Researcher: The target is an SRPBCC domain-containing protein from Actinomycetes. Its site mixes tryptophans and other nonpolar side chains with arginines and polar loops. How does a binder cover the oily surface while satisfying the polar groups beside it?

The target sequence is: MTDDPRAIRLDEFVPYPPDRVWRAFVEPRLVTKWLGPEDFQPVVGHRFTIVTQAVPTTKFDGVIHCRVLAIEPERMLRISWDDHGPSGARCTATWRLVAEGHGTRLFFDHEGFDPDDELQQRARRIMGGGWRSWLFSRLETVLAGDTAGQDATGEGLPYRPR

The starting minibinder, 83 residues long, is: GPTRDEVFAFYFLLFMLLAAGDPEDLAAYFDSDGIDPAALVEAAATRPEEELSAPEQGYRSLDRNHATEREREVMERFVASRQ

The predicted pose of the binder on its target:
């Protein structure tokens, strides 16, 4: 598939059923643990921020500005993902959950990069390099470790596809 | 000691930069914050958790968050290139 300069598109299998994976997208304490915002609420129109560090080569100031754009329970979350710096990309990030066997195929689309803006293309490359490792590794860790009485073992799932 | 939010801020972006693997972006990042990457790696490998700064805890978190060996090797090559 040809690389799309407007987007980052990923998918991966997560060894938990969709209703369990969905908790990581709508429970504020879980969203904080893997994605980082302290002010997330699962309400369409709600604004929140992810505070991280500046990236001088893209002129990113370290703050991602977000708004919840759409929620389809156990199926999809879409948020805006905006860099308010000079030449900052105005994107959407969309996670879609599809049942697959006893687990979930998680699709991720980060869209809205300007193919003609050099700073936005550098930002896309930086983020595209990390989203697969971050999204799927962090998310799986949170699901395995932070579900209360199941945190140590994943005991709520009698098997895990490899 | 550093807060979870402070640790996350360094870990999130550092992880993205390591996964992309561009040494110019890494250099700009560490120079902008005044962080010596060699000292960071050394502290994260050798000191007790309660003695680590937010960047040091962020870097150590790569192992606990299943970062690939690729990201660790990118950091090690970056550190070596600045000797």
């Amino acid at each position: 598939m040809t690389d799309d300069p407007r987007a980052i598109r990923l998918d991966e299998f997560v060894p938990y059923p969709p209703d369990r994976v969905w908790r990581a997208f709508v429970e504020p304490r879980l969203v904080t643990k893997w994605l980082g915002p302290e002010d997330f609420q699962p309400v369409v129109g709600h604004r929140f921020t992810i505070v991280t560090q500046a990236v001088p080569t893209t002129k990113f100031d370290g703050v991602i500005h977000c708004r919840v754009l759409a929620i389809e329970p156990e199926r999809m979350l879409r948020i805006s993902w905006d860099d308010h710096g000079p030449s900052g990309a105005r994107c959407t990030a969309t996670w879609r959950l599809v049942a697959e066997g006893h687990g979930t195929r998680l699709f991720f689309d980060h869209e809205g990069f300007d193919p003609d803006d050099e700073l936005q293309q550098r930002a896309r490359r930086i983020m595209g390099g990390g989203w697969r490792s971050w999204l799927f590794s962090r998310l799986e860790t949170v699901l395995a470790g932070d579900t209360a009485g199941q945190d140590a073992t994943g005991e709520g799932l009698p098997y895990r596809p490899r | 000691g550093p807060t979870r939010d402070e640790v996350f801020a360094f870990y999130f972006l550092l992880f993205m930069l390591l996964a992309a693997g561009d040494p110019e972006d890494l250099a700009a990042y560490f120079d902008s914050d005044g962080i010596d990457p060699a000292a960071l790696v050394e502290a994260a490998a050798t000191r007790p958790e309660e003695e680590l700064s937010a960047p040091e805890q962020g870097y150590r978190s790569l192992d606990r968050n299943h970062a690939t060996e690729r990201e660790r090797e990118v950091m090690e090559r970056f550190v070596a290139s600045r000797q």

Modeller: Every structure and outcome here is a computed prediction, untested by experiment. At the start, binder helix 1 lays F8, Y11, F12, F15 and M16 around target W134, while binder D22, E24 and D25 form salt bridges with target R122.

Researcher: What does D25->H do in binder helix 2?

Modeller: It ranks lower than the start, which remains the current lead. The aspartate pairs with target R122, hydrogen-bonds to T57 and rests against I126. The variant cannot be placed reliably, but a bulkier, mostly neutral histidine is plausibly a poor partner for the arginine.

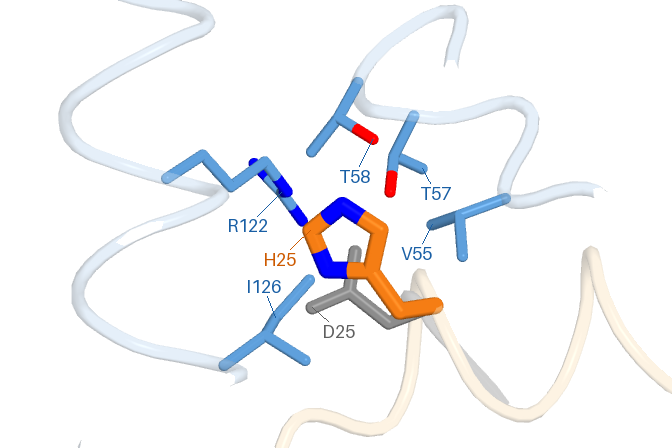
D25->H is overlaid on the earlier pose, with the old side chain gray, the new one orange, and target residues including T57, R122 and I126 blue. In every panel, a dashed line is a polar contact in that particular model; only those that persist from model to model count as bonds in the text.

Researcher: And A19->D/Y29->F, in helices 1 and 2?

Modeller: Predicted affinity falls sharply. In the lead, binder A19 sits against target G129, and binder Y29 against target Q53. The variant's binding mode is uncertain. Forcing a carboxylate against the target helix could be costly, though this pair does not separate the replacements.

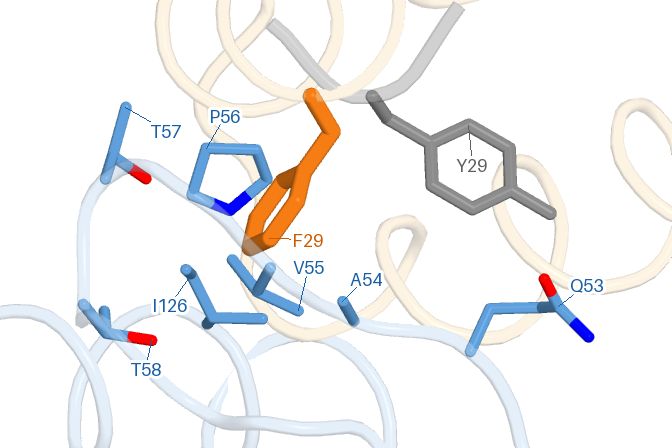
Y29->F is superimposed on the earlier pose near target Q53, V55 and P56.

Researcher: How does A9->N/F15->M, both in helix 1, compare?

Modeller: It is predicted to bind worse. Binder A9 touches target T52 and hydrogen-bonds to it through the backbone, while binder F15 lies against target S133 and W134. No dependable pose emerges, so crowding by asparagine and loss of the aromatic face are only possible explanations.

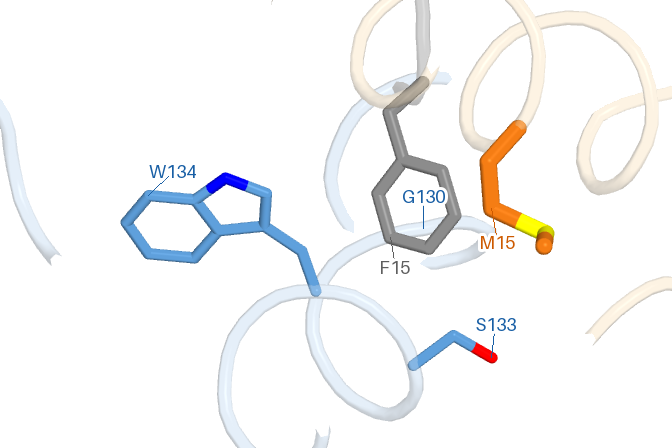
F15->M is shown beside target G130, S133 and W134.

Researcher: What about F10->Q, in the same helix?

Modeller: That is a predicted loss, so the start stays in the lead. The phenyl ring leans on target Q53. A flexible, polar glutamine may cover that residue less well, although its own contacts are uncertain.

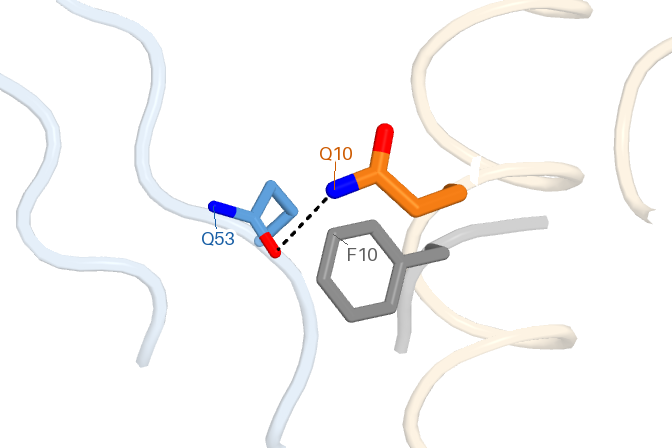
F10->Q appears next to target Q53.

Researcher: What happens with L13->T, also in helix 1?

Modeller: It ranks far higher and becomes the current lead. Leucine touches target Q53 and V55. Threonine gives up V55 but stays against Q53 and hydrogen-bonds to its backbone. Elsewhere, binder F8 reaches target L157, and binder A9 loses its backbone bond to target T52. The likely benefit is a small hydroxyl-bearing side chain satisfying a loop backbone group that leucine cannot.

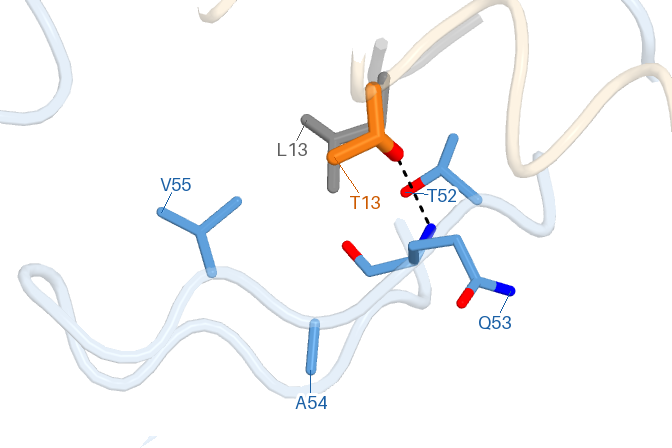
L13->T is shown along target T52, Q53, A54 and V55.

Researcher: With T13 in place, how does R4->M/N65->E fare, in helices 1 and 4?

Modeller: The predicted loss is large. Binder R4 hydrogen-bonds to the backbone of target G154, and binder N65 only grazes target S137 and P158. Neither new residue holds a stable contact, the binder shifts, and its F8 leaves target L157. Methionine cannot donate that hydrogen bond, which may matter, but the glutamate could also contribute.

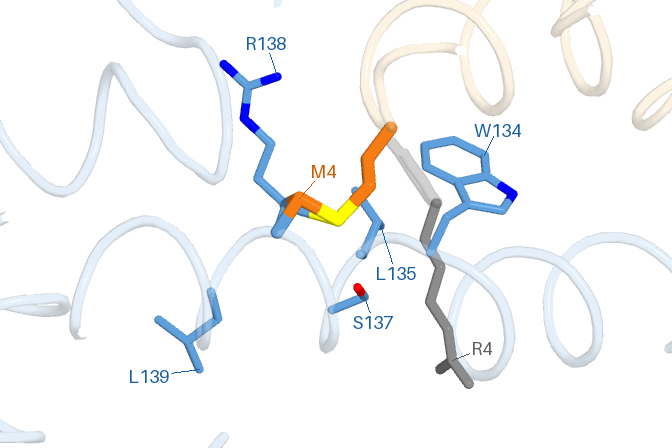
R4->M is shown with the old binder overlaid on the new pose, alongside target W134, S137 and R138.

Researcher: And D5->R/S32->H, in helices 1 and 2?

Modeller: Predicted affinity rises, and both replacements join the current lead. Binder D5 sits near the like charge of target E38, whereas arginine rests against it without that repulsion. Histidine settles onto target P56, which serine only brushes. Either change could explain the gain, which comes even though binder F8 loses target L157 here too.

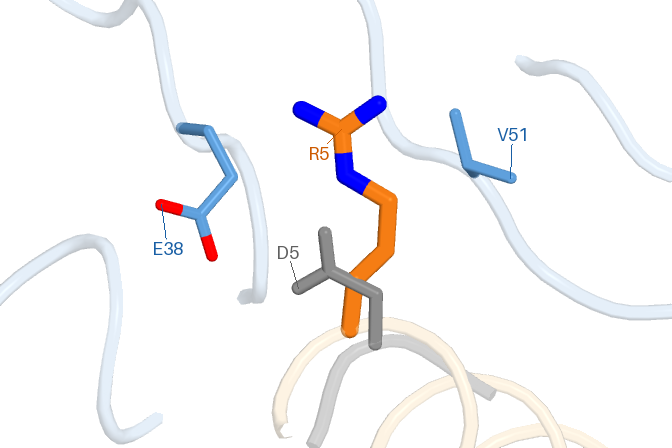
D5->R is drawn with target E38 and V51.

Researcher: What comes of F8->Y/E24->Y, again in helices 1 and 2?

Modeller: This variant ranks lower. Binder F8 nestles among target W34, L35, G36 and W134. Tyrosine hydrogen-bonds to the W34 backbone and reaches target R138, but no longer packs against either tryptophan. Binder Y24 lies against target T57 and R122, replacing a salt bridge to R122. The new contacts apparently do not repay the lost ones, though the cost cannot be assigned to one position.

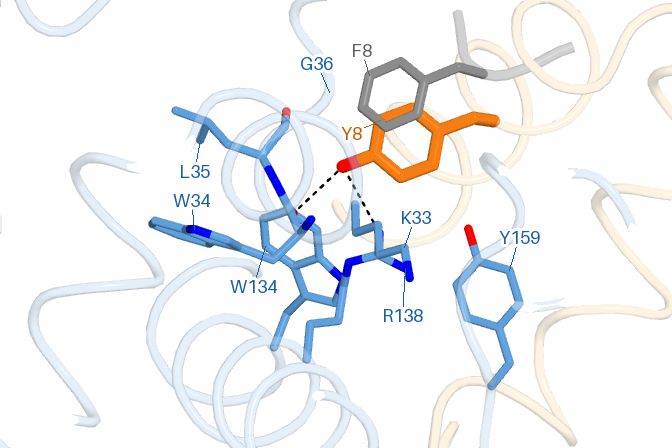
F8->Y is shown among target W34, L35, G36, W134 and R138.

Researcher: Where does Y11->V/E71->H, in helices 1 and 5, rank?

Modeller: About level with the current lead, which is retained. Binder Y11 touches target W134 and R138, while valine keeps only W134. Binder residue 71 hardly reaches target S133 in either form. This suggests that position 11 does not need an aromatic ring.

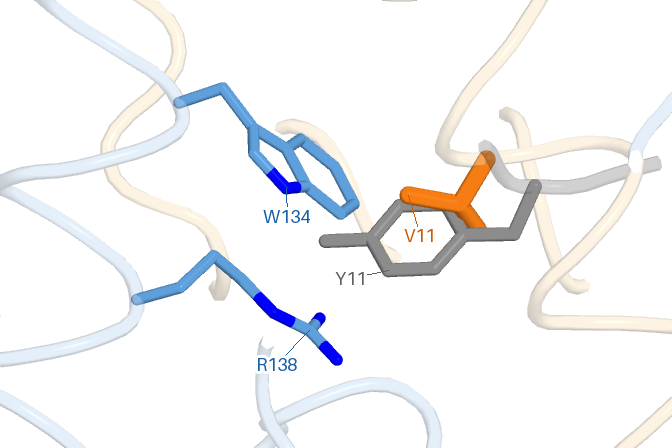
Y11->V appears beside target W134 and R138.

Researcher: And R5->Q/Y29->E, in helices 1 and 2?

Modeller: It is predicted to bind far worse. The lead sets R5 against target E38 and Y29 against target Q53, but the variant has no trustworthy placement. It removes a positive charge near an acid and trades a ring for a carboxylate, and either could be responsible.

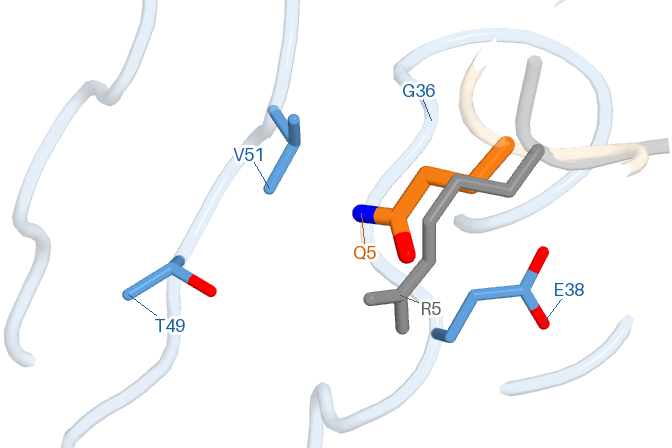
R5->Q is shown near target G36, E38 and V51.

Researcher: What does the charge reversal E24->K do in helix 2?

Modeller: Predicted affinity is essentially unchanged, and the lead keeps E24. The salt bridge to target R122 disappears, and lysine merely skims target T57 and R122. That bridge seems dispensable, perhaps because binder D22 and D25 can pair with the same arginine.

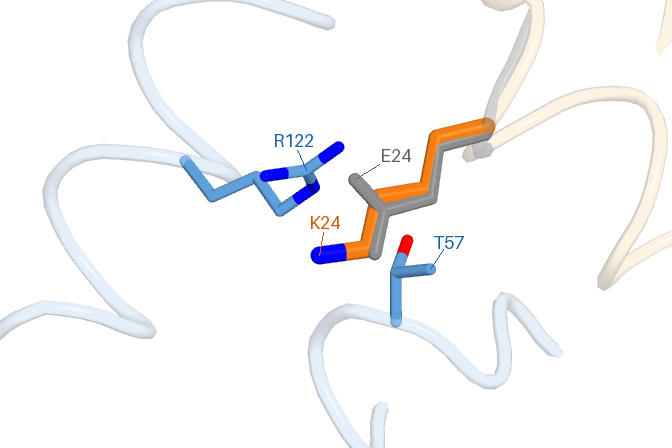
E24->K is drawn beside target T57 and R122.

Researcher: How about Y11->E/Y29->F, in helices 1 and 2?

Modeller: That brings a predicted gain, and both are carried forward. Glutamate stays against target W134 and turns simple contact with target R138 into a salt bridge. Phenylalanine meets target Q53 as tyrosine does. The bridge is a plausible cause, but it is not isolated. Since F29 is acceptable here, A19->D looks the likelier source of the loss with A19->D/Y29->F, although the backgrounds differ.

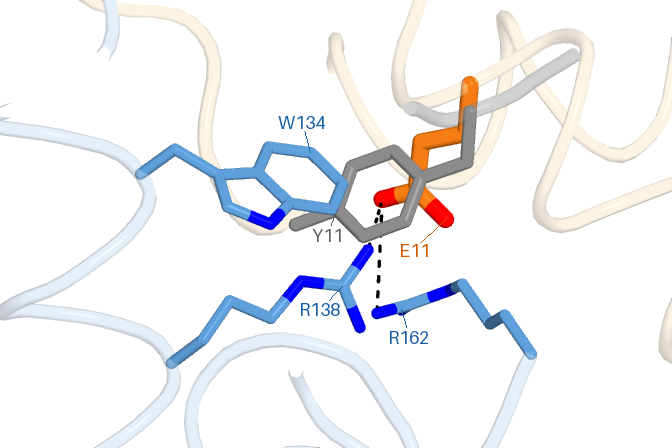
Y11->E is shown with target W134, R138 and R162.

Researcher: What is the effect of M16->F in helix 1?

Modeller: The ranking hardly moves, so methionine stays. Both side chains contact target G130, W131 and W134, and the ring also reaches M127. This patch seems to accept either hydrophobic residue, with no evident reward for the added contact.

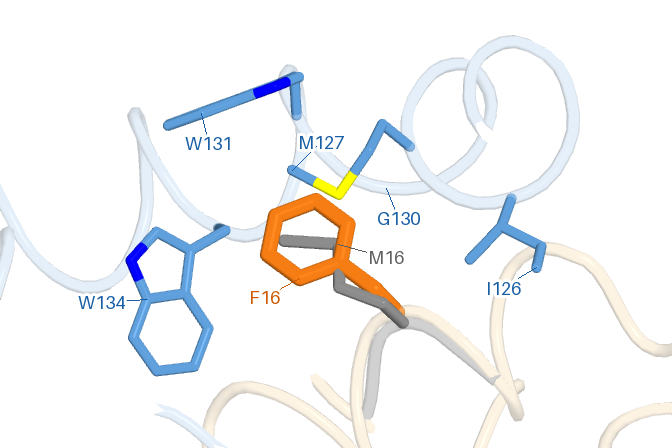
M16->F appears among target M127, G130, W131 and W134.

Researcher: And H32->F in helix 2?

Modeller: It is predicted to bind about as well, and the lead keeps histidine. Phenylalanine preserves the contact with target P56 and adds A54. A flat ring against the proline may be all that either residue usefully supplies.

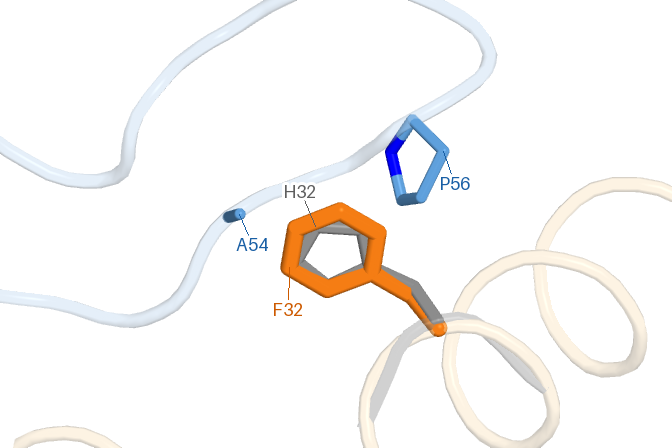
H32->F is shown next to target A54 and P56.

Researcher: How does E24->Q, in that same helix, compare?

Modeller: There is no clear predicted gain or loss, so E24 remains. A hydrogen bond to target R122 takes the place of the salt bridge. Together with the lysine variant, this suggests that charge at binder position 24 matters little.

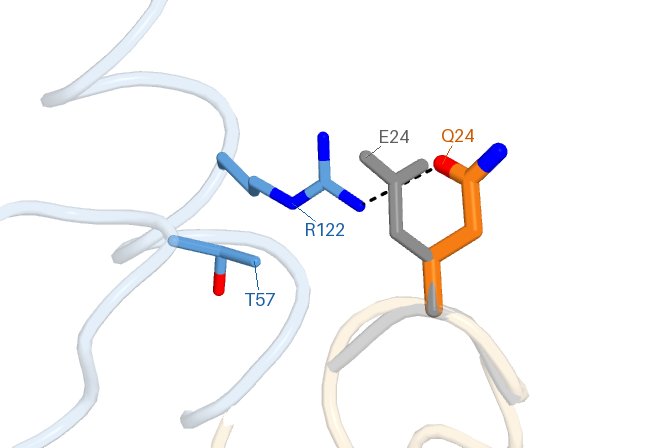
E24->Q is drawn near target T57 and R122.

Researcher: What about R5->K/N65->L, in helices 1 and 4?

Modeller: It ranks about the same, leaving the current lead in place. Binder R5 now lies against target E38 and V51 and forms a salt bridge with E38. Lysine keeps the packing without the bridge. Neither residue at binder position 65 makes a lasting contact. A positive side chain near E38 may be enough without precise pairing.

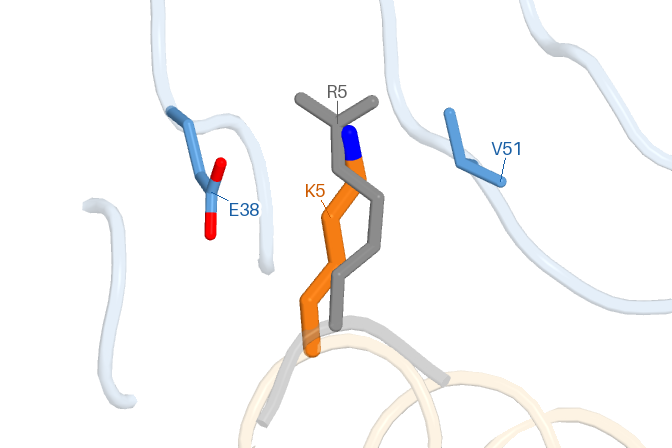
R5->K appears alongside target E38 and V51.

Researcher: Which design ranks highest overall?

Modeller: The one carrying D5->R/Y11->E/L13->T/Y29->F/S32->H, which is predicted to bind far better than the start and has a confidently modelled interface.

Its sequence is: GPTRREVFAFEFTLFMLLAAGDPEDLAAFFDHDGIDPAALVEAAATRPEEELSAPEQGYRSLDRNHATEREREVMERFVASRQ

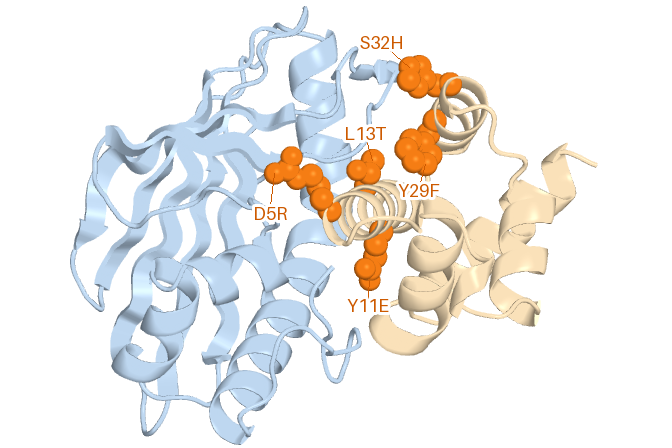
The whole final complex is shown with the target pale blue, the binder pale orange, and side chains that differ from the start as orange spheres.

Researcher: So what does this target want from a binder?

Modeller: The predictions favor a hydrophobic face on binder helix 1, with F8, F12, F15 and methionine or phenylalanine at 16 around target W134, and L17 and A20 against target I126. Beside target Q53, they favor rings at binder positions 10 and 29 and, most clearly, threonine at 13 to hydrogen-bond with the loop backbone.

Around that core, they favor complementary charge: binder D25 at target R122, an acid at binder 11 near target R138, and a basic residue at binder 5 near target E38. A ring at binder 32 suits target P56. The evidence for binder positions 5, 8, 11, 15 and 29, and for introducing the ring at 32, comes from paired replacements, while 12, 17 and 20 are supported by contacts alone. Binder position 24 accepts glutamate, glutamine or lysine.

On the binder, the predictions argue against histidine at 25 and glutamine at 10. More tentatively, they disfavor larger polar residues in place of A9 or A19, tyrosine at 8, an acid at 29, and giving up R4.